# Fitting a minibinder to a helical face of a Baoshanvirus oxidoreductase

The site on this Baoshanvirus oxidoreductase is a largely helical surface where aliphatic and aromatic side chains lie among glycines, small polar residues and exposed charges. A binder has to cover the nonpolar parts while leaving the polar groups with partners or access to water.

Target sequence: MEELKSLKEVEVEKDSQDNLILFISQNNCGKCTVLEFGIPSYMDALELDIPVAHINIDDLEEGRELAEDYYELTSTPTLIAYKKGEQVGRQNSVEGIQQLDALVKDLGISLS

Starting 89-residue minibinder: QKKKISKKKFYRLIAALVGGSVAVKKGNMSFEEIFKMFQFDLDSEEDKKYSKIGLKVLKELIKNKNYNFSKKELQEELKEKLEKAIENA

Co-folded model of the target and the binder:
Amino acid sequence: MEELKSLKEVEVEKDSQDNLILFISQNNCGKCTVLEFGIPSYMDALELDIPVAHINIDDLEEGRELAEDYYELTSTPTLIAYKKGEQVGRQNSVEGIQQLDALVKDLGISLS
Amino acid sequence: QKKKISKKKFYRLIAALVGGSVAVKKGNMSFEEIFKMFQFDLDSEEDKKYSKIGLKVLKELIKNKNYNFSKKELQEELKEKLEKAIENA
Repeated sequence: MEELKSLKEVEVEKDSQDNLILFISQNNCGKCTVLEFGIPSYMDALELDIPVAHINIDDLEEGRELAEDYYELTSTPTLIAYKKGEQVGRQNSVEGIQQLDALVKDLGISLS
Repeated sequence: QKKKISKKKFYRLIAALVGGSVAVKKGNMSFEEIFKMFQFDLDSEEDKKYSKIGLKVLKELIKNKNYNFSKKELQEELKEKLEKAIENA
């Protein structure tokens, strides 16, 4: 999982990757903590070679409020799938791994 | 009587334990909640069995005084020990 510190870094990463999943978290979020460590383990086990970038909005250089406005955040964890820099899927209020599975499908990648 | 764990469920078990080990330590979540996040049905006897085996293995790894695993090392240790524990159950 690529740890990013700014929205500018996210935009660079989106432009440099054919497929990208963006993981948006905040402090004091139990589900965020589970997914931060669980997603890489799950991806490795399934041999899915999809870049995952992570931002914690409480640690961003631009500040929390700008990040909330930029992504129109209503909840965390939030997962967004980009294909060639274009959003192809989004999951708000992520409750479990099935929402990651849905985004992988939105990218056109089979889960076996 | 022995059922083989499916590959998909095995991978979800590993991911739940890796992610859960950090989240439970921070006090924000229970393993029951975490297993649900990885599509374990704890009313199912099969899923309950695997979750119990997983927790037992994880607790034993954490008890190790020299437990200083990187995320990758924890995952590798869990995979090896879970395979053995499930096979012997």

The binder's first helix runs along the target from L46 to T33. The following loop and second helix meet target G30, K31, V34, L35 and I97, while the fourth helix reaches target F37 and S41. All structures and effects on binding here come from computer modelling, not from experiment.

## 1. M37L

Binder M37, in the second helix, lies against target K31, V34 and L35 and forms a backbone hydrogen bond with I97. With leucine here, the mutant is less likely to bind, by the model, and the starting design remains the running best.

Leucine keeps all those contacts and adds target E95, so the contacts alone do not explain the decline. Its shorter, branched side chain may fit less comfortably than flexible methionine.

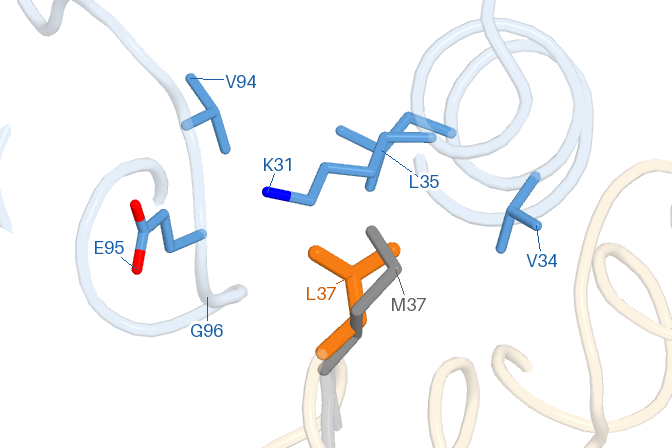
M37L near target K31, V34, L35 and E95, with the old side chain in gray, the new one in orange and target residues in blue. Here and below, any dashes link polar atoms that lie close in one sampled model; only those that persist from model to model count as bonds in the text.

## 2. M29F

In the binder's loop, M29 rests on target G30 and K31. The model rates the phenylalanine mutant less likely to bind, and the change is dropped.

The ring keeps both partners and also reaches target V34. A rigid aromatic group may suit this spot poorly, although no lost contact points to a cause.

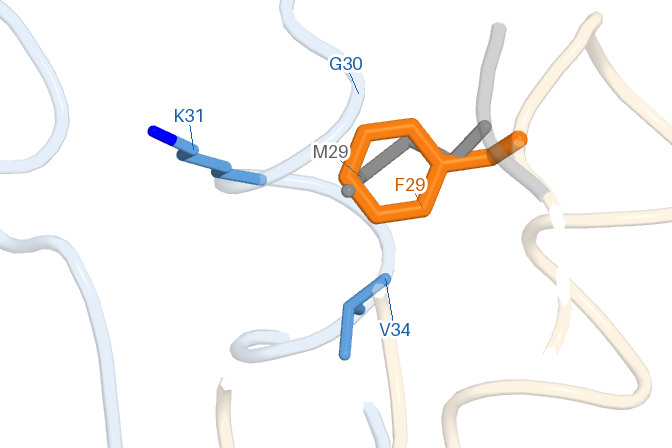
M29F beside target G30, K31 and V34.

## 3. N28Q

Binder N28, in the same loop, touches target G30. Lengthening it to glutamine makes the design more likely to bind, by the model, and this mutant becomes the running best.

Binder Q28 keeps G30 and adds a hydrogen bond to target T33. The extra methylene probably brings the amide within reach of the threonine. Binder R12 and Q39 also gain contacts with target I97 and Q98, but both appeared with M37L too, so the hydrogen bond is the better explanation.

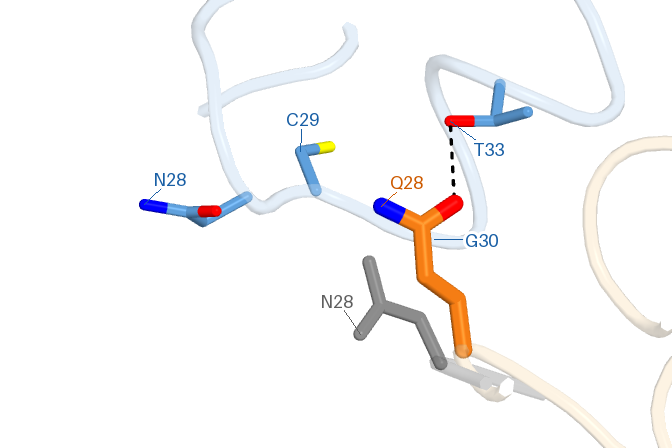
Binder N28Q with target N28, C29, G30 and T33.

## 4. M37Q

Glutamine replaces the binder methionine that covers target K31, V34 and L35. By the model, binding becomes far less likely, so M37 stays.

Binder Q37 hydrogen-bonds to the backbone of target E95, giving up all three side-chain contacts and the backbone bond to I97. Nearby, binder I34 loses target V34, and binder F38 loses I97. Glutamine is similar to methionine in length, which suggests that this patch needs a nonpolar side chain.

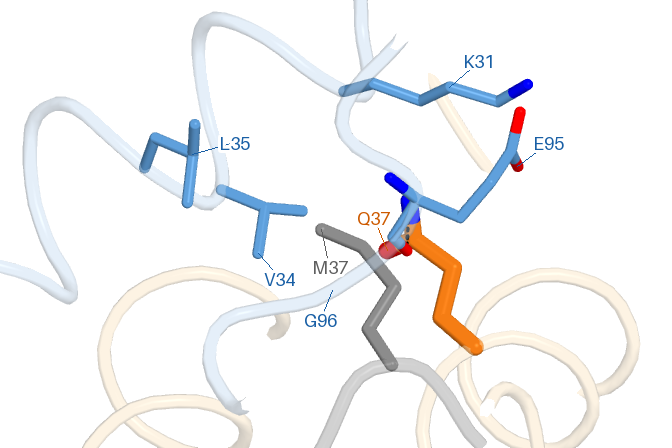
M37Q among target K31, V34, L35 and E95.

## 5. Y11M and V22A

Both changes fall in the binder's first helix, where Y11 contacts target A45 and L46, and V22 contacts T33 and F37. The pair is less likely to bind, by the model, and is set aside.

Binder M11 keeps only A45, and A22 just grazes T33. Binder R12 and A15 both lose target Y42, and R12 also loses I97. The helix seems less well seated, though the cost cannot be assigned to either change.

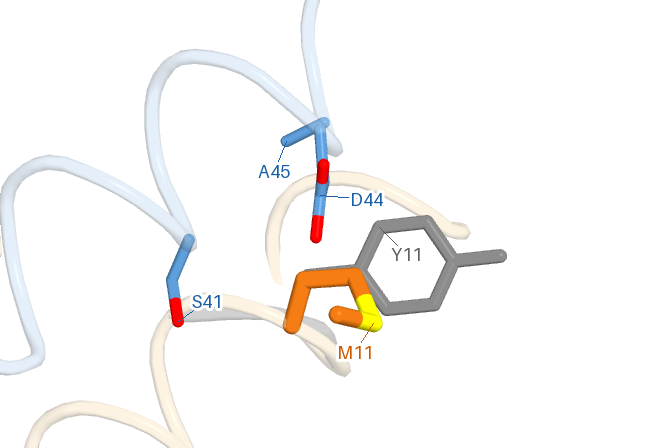
Y11M near target S41, D44 and A45, with the old binder laid onto the new pose.

## 6. V22I and M37Q

Binder V22, against target T33 and F37, grows to isoleucine, while M37, over K31, V34 and L35, becomes glutamine. The model finds this mutant far less likely to bind, leaving the running best unchanged.

The predicted complex is too uncertain for its contacts to be read. M37Q was very costly alone and could account for the result, so little is learned about isoleucine.

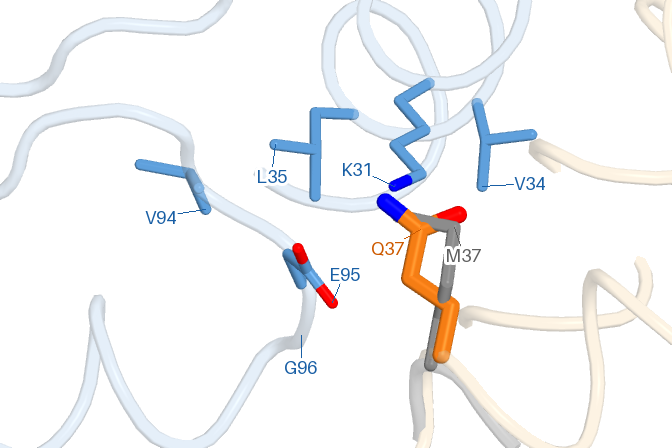
M37Q with target K31, V34, L35 and E95.

## 7. G19A and Q39I

Binder G19 sits at the edge of contact with target T33, V34, F37 and G38, and binder Q39 touches Q98. Together the changes leave the design far less likely to bind, by the model, and neither is kept.

Binder A19 now meets V34 and F37, and I39 meets I97 and Q98. Along the first helix, however, Y11 loses target L46, and R12 loses both Y42 and its salt bridge to D101, while K7 gains one to E47. The added methyl may wedge the helix into another position, but the isoleucine could also contribute.

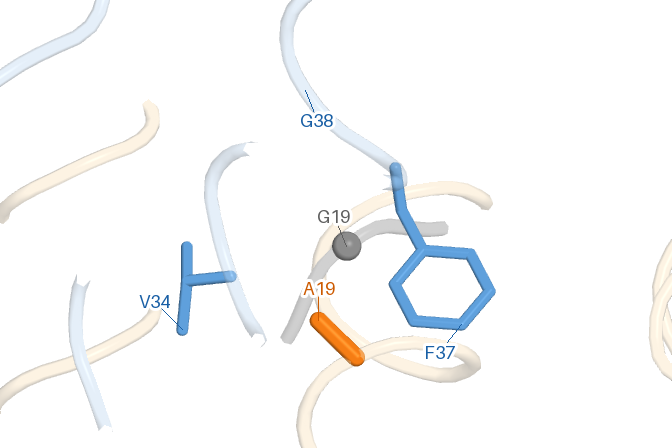
G19A facing target V34, F37 and G38.

## 8. V22L, A23I, M29I and F38S

On the binder, V22 touches target T33 and F37, A23 touches T33, M29 covers G30 and K31, and F38 lies on V34 and I97. This mutant is far less likely to bind, by the model, and is discarded.

No reliable binding geometry emerges. Added bulk near T33 and removal of an aromatic ring from the nonpolar patch are both plausible causes.

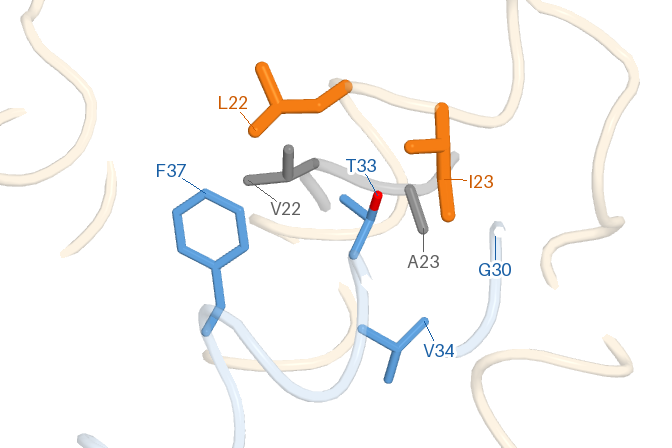
A23I and V22L near target G30, T33, V34 and F37.

## 9. Y11Q, R12F, I14S and G20K

Binder Y11 contacts target A45 and L46, while R12 contacts Y42 and I97 and pairs with D101. Binder I14 and G20 only skim target S41 and V34, respectively. The model judges binding far less likely, and the N28Q design remains the running best.

The binder cannot be placed with confidence. Phenylalanine cannot form arginine's salt bridge, and lysine brings bulk and charge near V34, but these effects cannot be separated from the others.

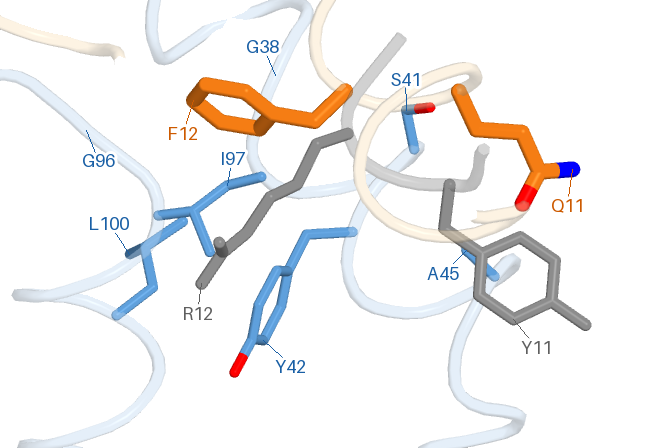
R12F and Y11Q near target S41, Y42, A45 and I97.

## 10. K8R and I34T

Binder K8 makes only marginal contact with target D101, and binder I34 rests against target V34. With both changes, the design is more likely to bind, by the model, and takes over as the running best.

Binder R8 forms a salt bridge with D101, plausibly helped by arginine's reach and broad charged group. Binder T34 still touches target V34, while M29 gains V34 and M37 gains E95. The smaller threonine may let its neighbours settle closer, though neither change is tested alone.

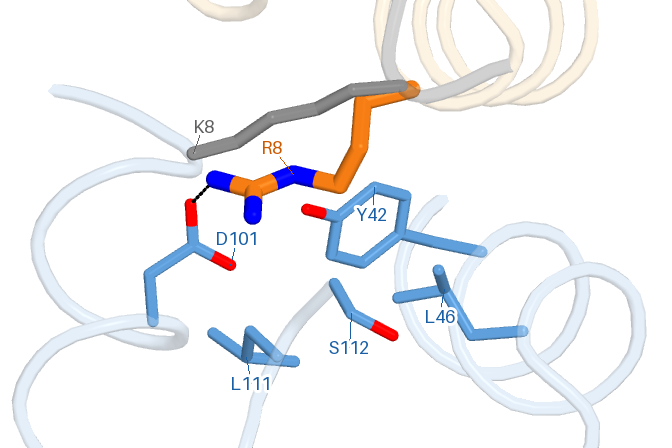
K8R with target Y42, L46, D101 and L111.

## 11. L55E

Binder L55, in the third helix, has no lasting contact with the target. By the model, the glutamate mutant is about as likely to bind as the running best, and it is not adopted.

Glutamate also stays clear of the target, which probably explains the indifference. Binder R12 loses target I97 at no evident cost.

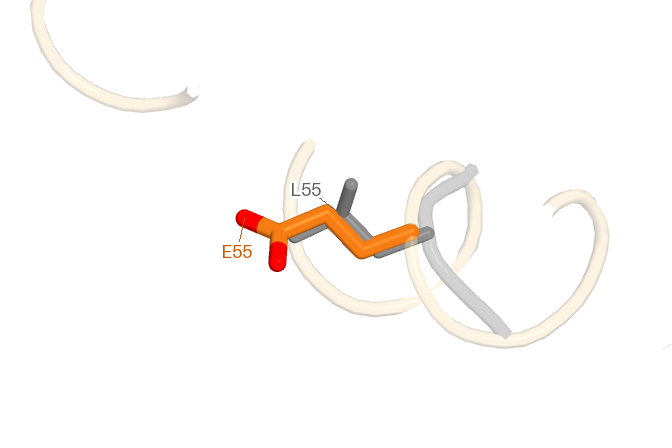
L55E, with no target residue close enough to be drawn.

## 12. R8V, R12S, Q28R and K71I

Binder R8 pairs with target D101, R12 contacts Y42 and I97, Q28 touches G30 and hydrogen-bonds to T33, and K71 lies on F37. The combination is less likely to bind, by the model, and is not carried forward.

Binder V8 and S12 only brush target L46 and Y42, respectively. Binder R28 exchanges the T33 hydrogen bond for one to target N28, and I71 keeps F37. Shortening both arginines probably costs more than the new contacts return.

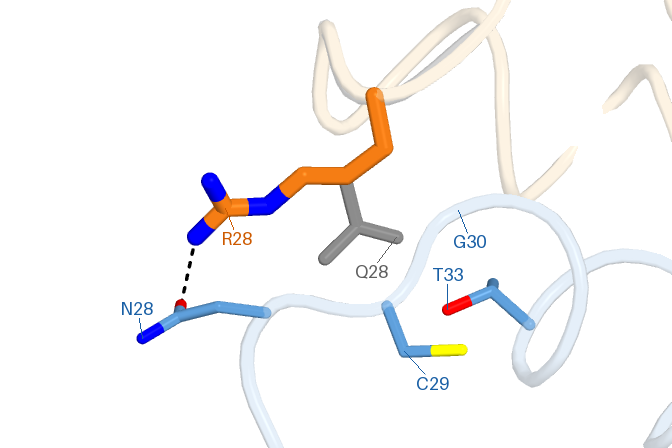
Binder Q28R beside target N28, G30 and T33.

## 13. Y11W, M37V, Q39M and K71V

In the running best, Y11 contacts target Y42, A45 and L46, and M37 spans K31, V34, L35 and E95, with its backbone bonded to I97. Binder Q39 touches target I97 and Q98, and K71 touches F37. The model makes this mutant far less likely to bind, so all four changes are dropped.

Binder W11 loses Y42, M39 has no stable partner, and V71 keeps F37. Binder V37 retains only K31 and E95, and binder M29 and T34 also lose target V34. Valine may be too short to cover this patch, although the other changes could share the cost.

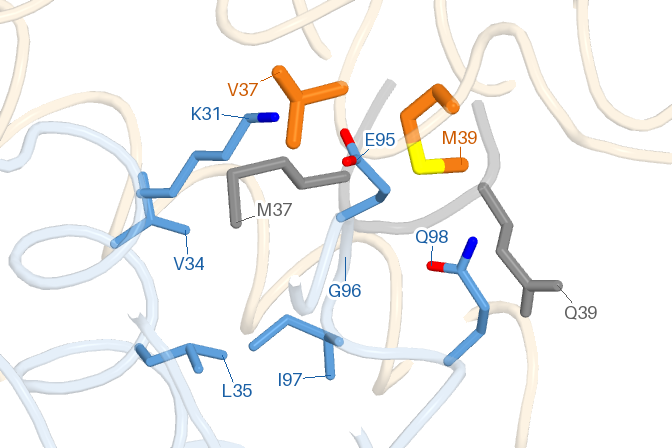
M37V and Q39M near target K31, V34, L35, E95, I97 and Q98.

## 14. Y11F and F38Y

A hydroxyl leaves binder Y11, which contacts target Y42, A45 and L46, and another is added to binder F38, which contacts V34 and I97. Binding is far less likely, by the model, and the running best stands.

Binder Y38 hydrogen-bonds to the backbone of target V34 and G38, but F11 keeps only A45. Binder A15 loses G38 and Y42, and R12 loses Y42. The new hydroxyl may intrude where the first helix normally sits, though Y11F could also be responsible.

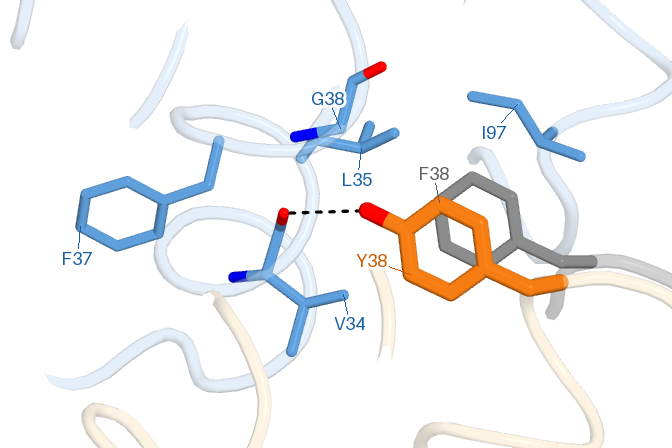
F38Y among target V34, L35, G38 and I97.

## 15. G19E, V22I, M29L and M37Q

Binder G19 lies close to target T33, V34, F37 and G38, and V22 touches T33 and F37. Binder M29 covers target G30, K31 and V34, while M37 covers K31, V34, L35 and E95 and bonds to the I97 backbone. This set is far less likely to bind, by the model, and is left behind.

The model gives no dependable pose. M37Q may be enough to explain that, and glutamate at position 19 probably adds an awkward charge in a narrow space.

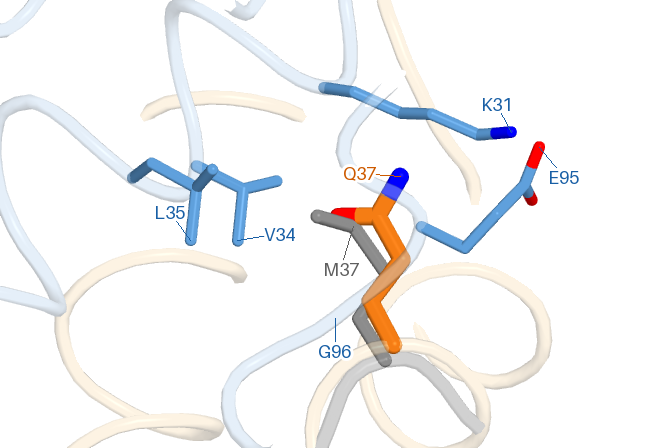
M37Q near target K31, V34, L35 and E95, with the mutant laid onto the earlier design's pose.

## 16. Y11A, V22A, K71H and Q75N

Binder Y11 contacts target Y42, A45 and L46, V22 contacts T33 and F37, K71 touches F37, and Q75 hydrogen-bonds to S41 and D44. By the model, the mutant is more likely to bind, and it becomes the running best.

Binder A11 keeps all three of tyrosine's partners, A22 and H71 touch F37, and N75 preserves both hydrogen bonds. Binder K7 gains target L46 and a salt bridge to E47, while M29 loses V34. Smaller side chains may let the first helix lie closer. V22A also appeared in the less favorable Y11M mutant, so its value is uncertain, and no single change can take the credit.

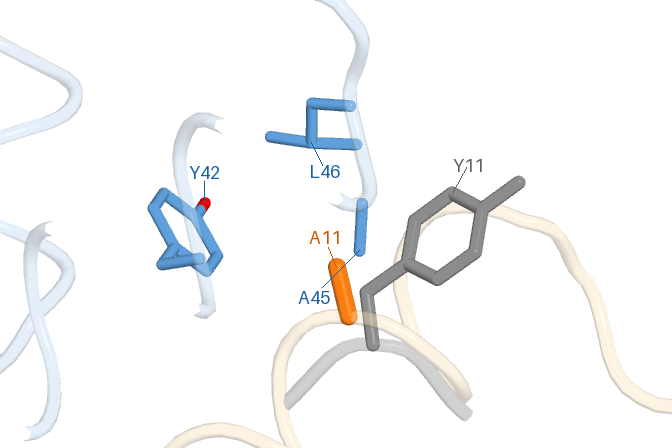
Y11A against target Y42, A45 and L46.

## What the predictions favor on this target

The best design overall carries K8R, Y11A, V22A, N28Q, I34T, K71H and Q75N. It is far more likely to bind than the starting design, by the model, and its interface is predicted with confidence.

Final sequence: QKKKISKRKFARLIAALVGGSAAVKKGQMSFEETFKMFQFDLDSEEDKKYSKIGLKVLKELIKNKNYNFSHKELNEELKEKLEKAIENA

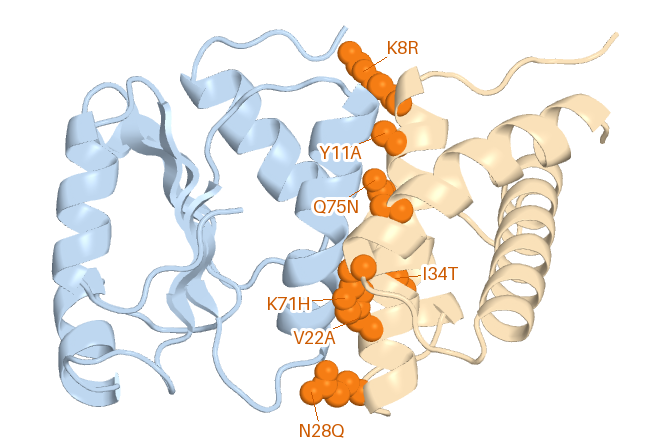
The final complex, with the target in pale blue, the binder in pale orange and side chains that differ from the start as orange spheres.

The predictions favor nonpolar cover around target V34, L35 and I97, supplied by binder M37 and F38. Methionine is the clearest preference, since leucine is plainly worse and glutamine far worse. Flexible methionine also beats phenylalanine at binder position 29, and glutamine at position 28 reaches target T33 for a hydrogen bond.

Along the first helix, the favored design presents small residues at positions 11, 15, 19 and 22 to the target stretch from F37 to L46. Arginines at 8 and 12 flank them, with R12 on target Y42 and I97. In the final model, R8 contacts target L46 and hydrogen-bonds to the L111 backbone, so its earlier D101 salt bridge may not be essential. Polar partners serve the rim: binder K7 for target E47, N75 for S41 and D44, and K79 for D44, although binder E76 leaves a like charge near D44.

The predictions argue against a polar side chain at binder position 37. More tentatively, because the evidence comes from combined changes, they disfavor enlarging G19, replacing F38 and loosening the first helix from target Y42. Extra contacts alone are a poor guide, as several mutants gain them and are still predicted to be less likely to bind.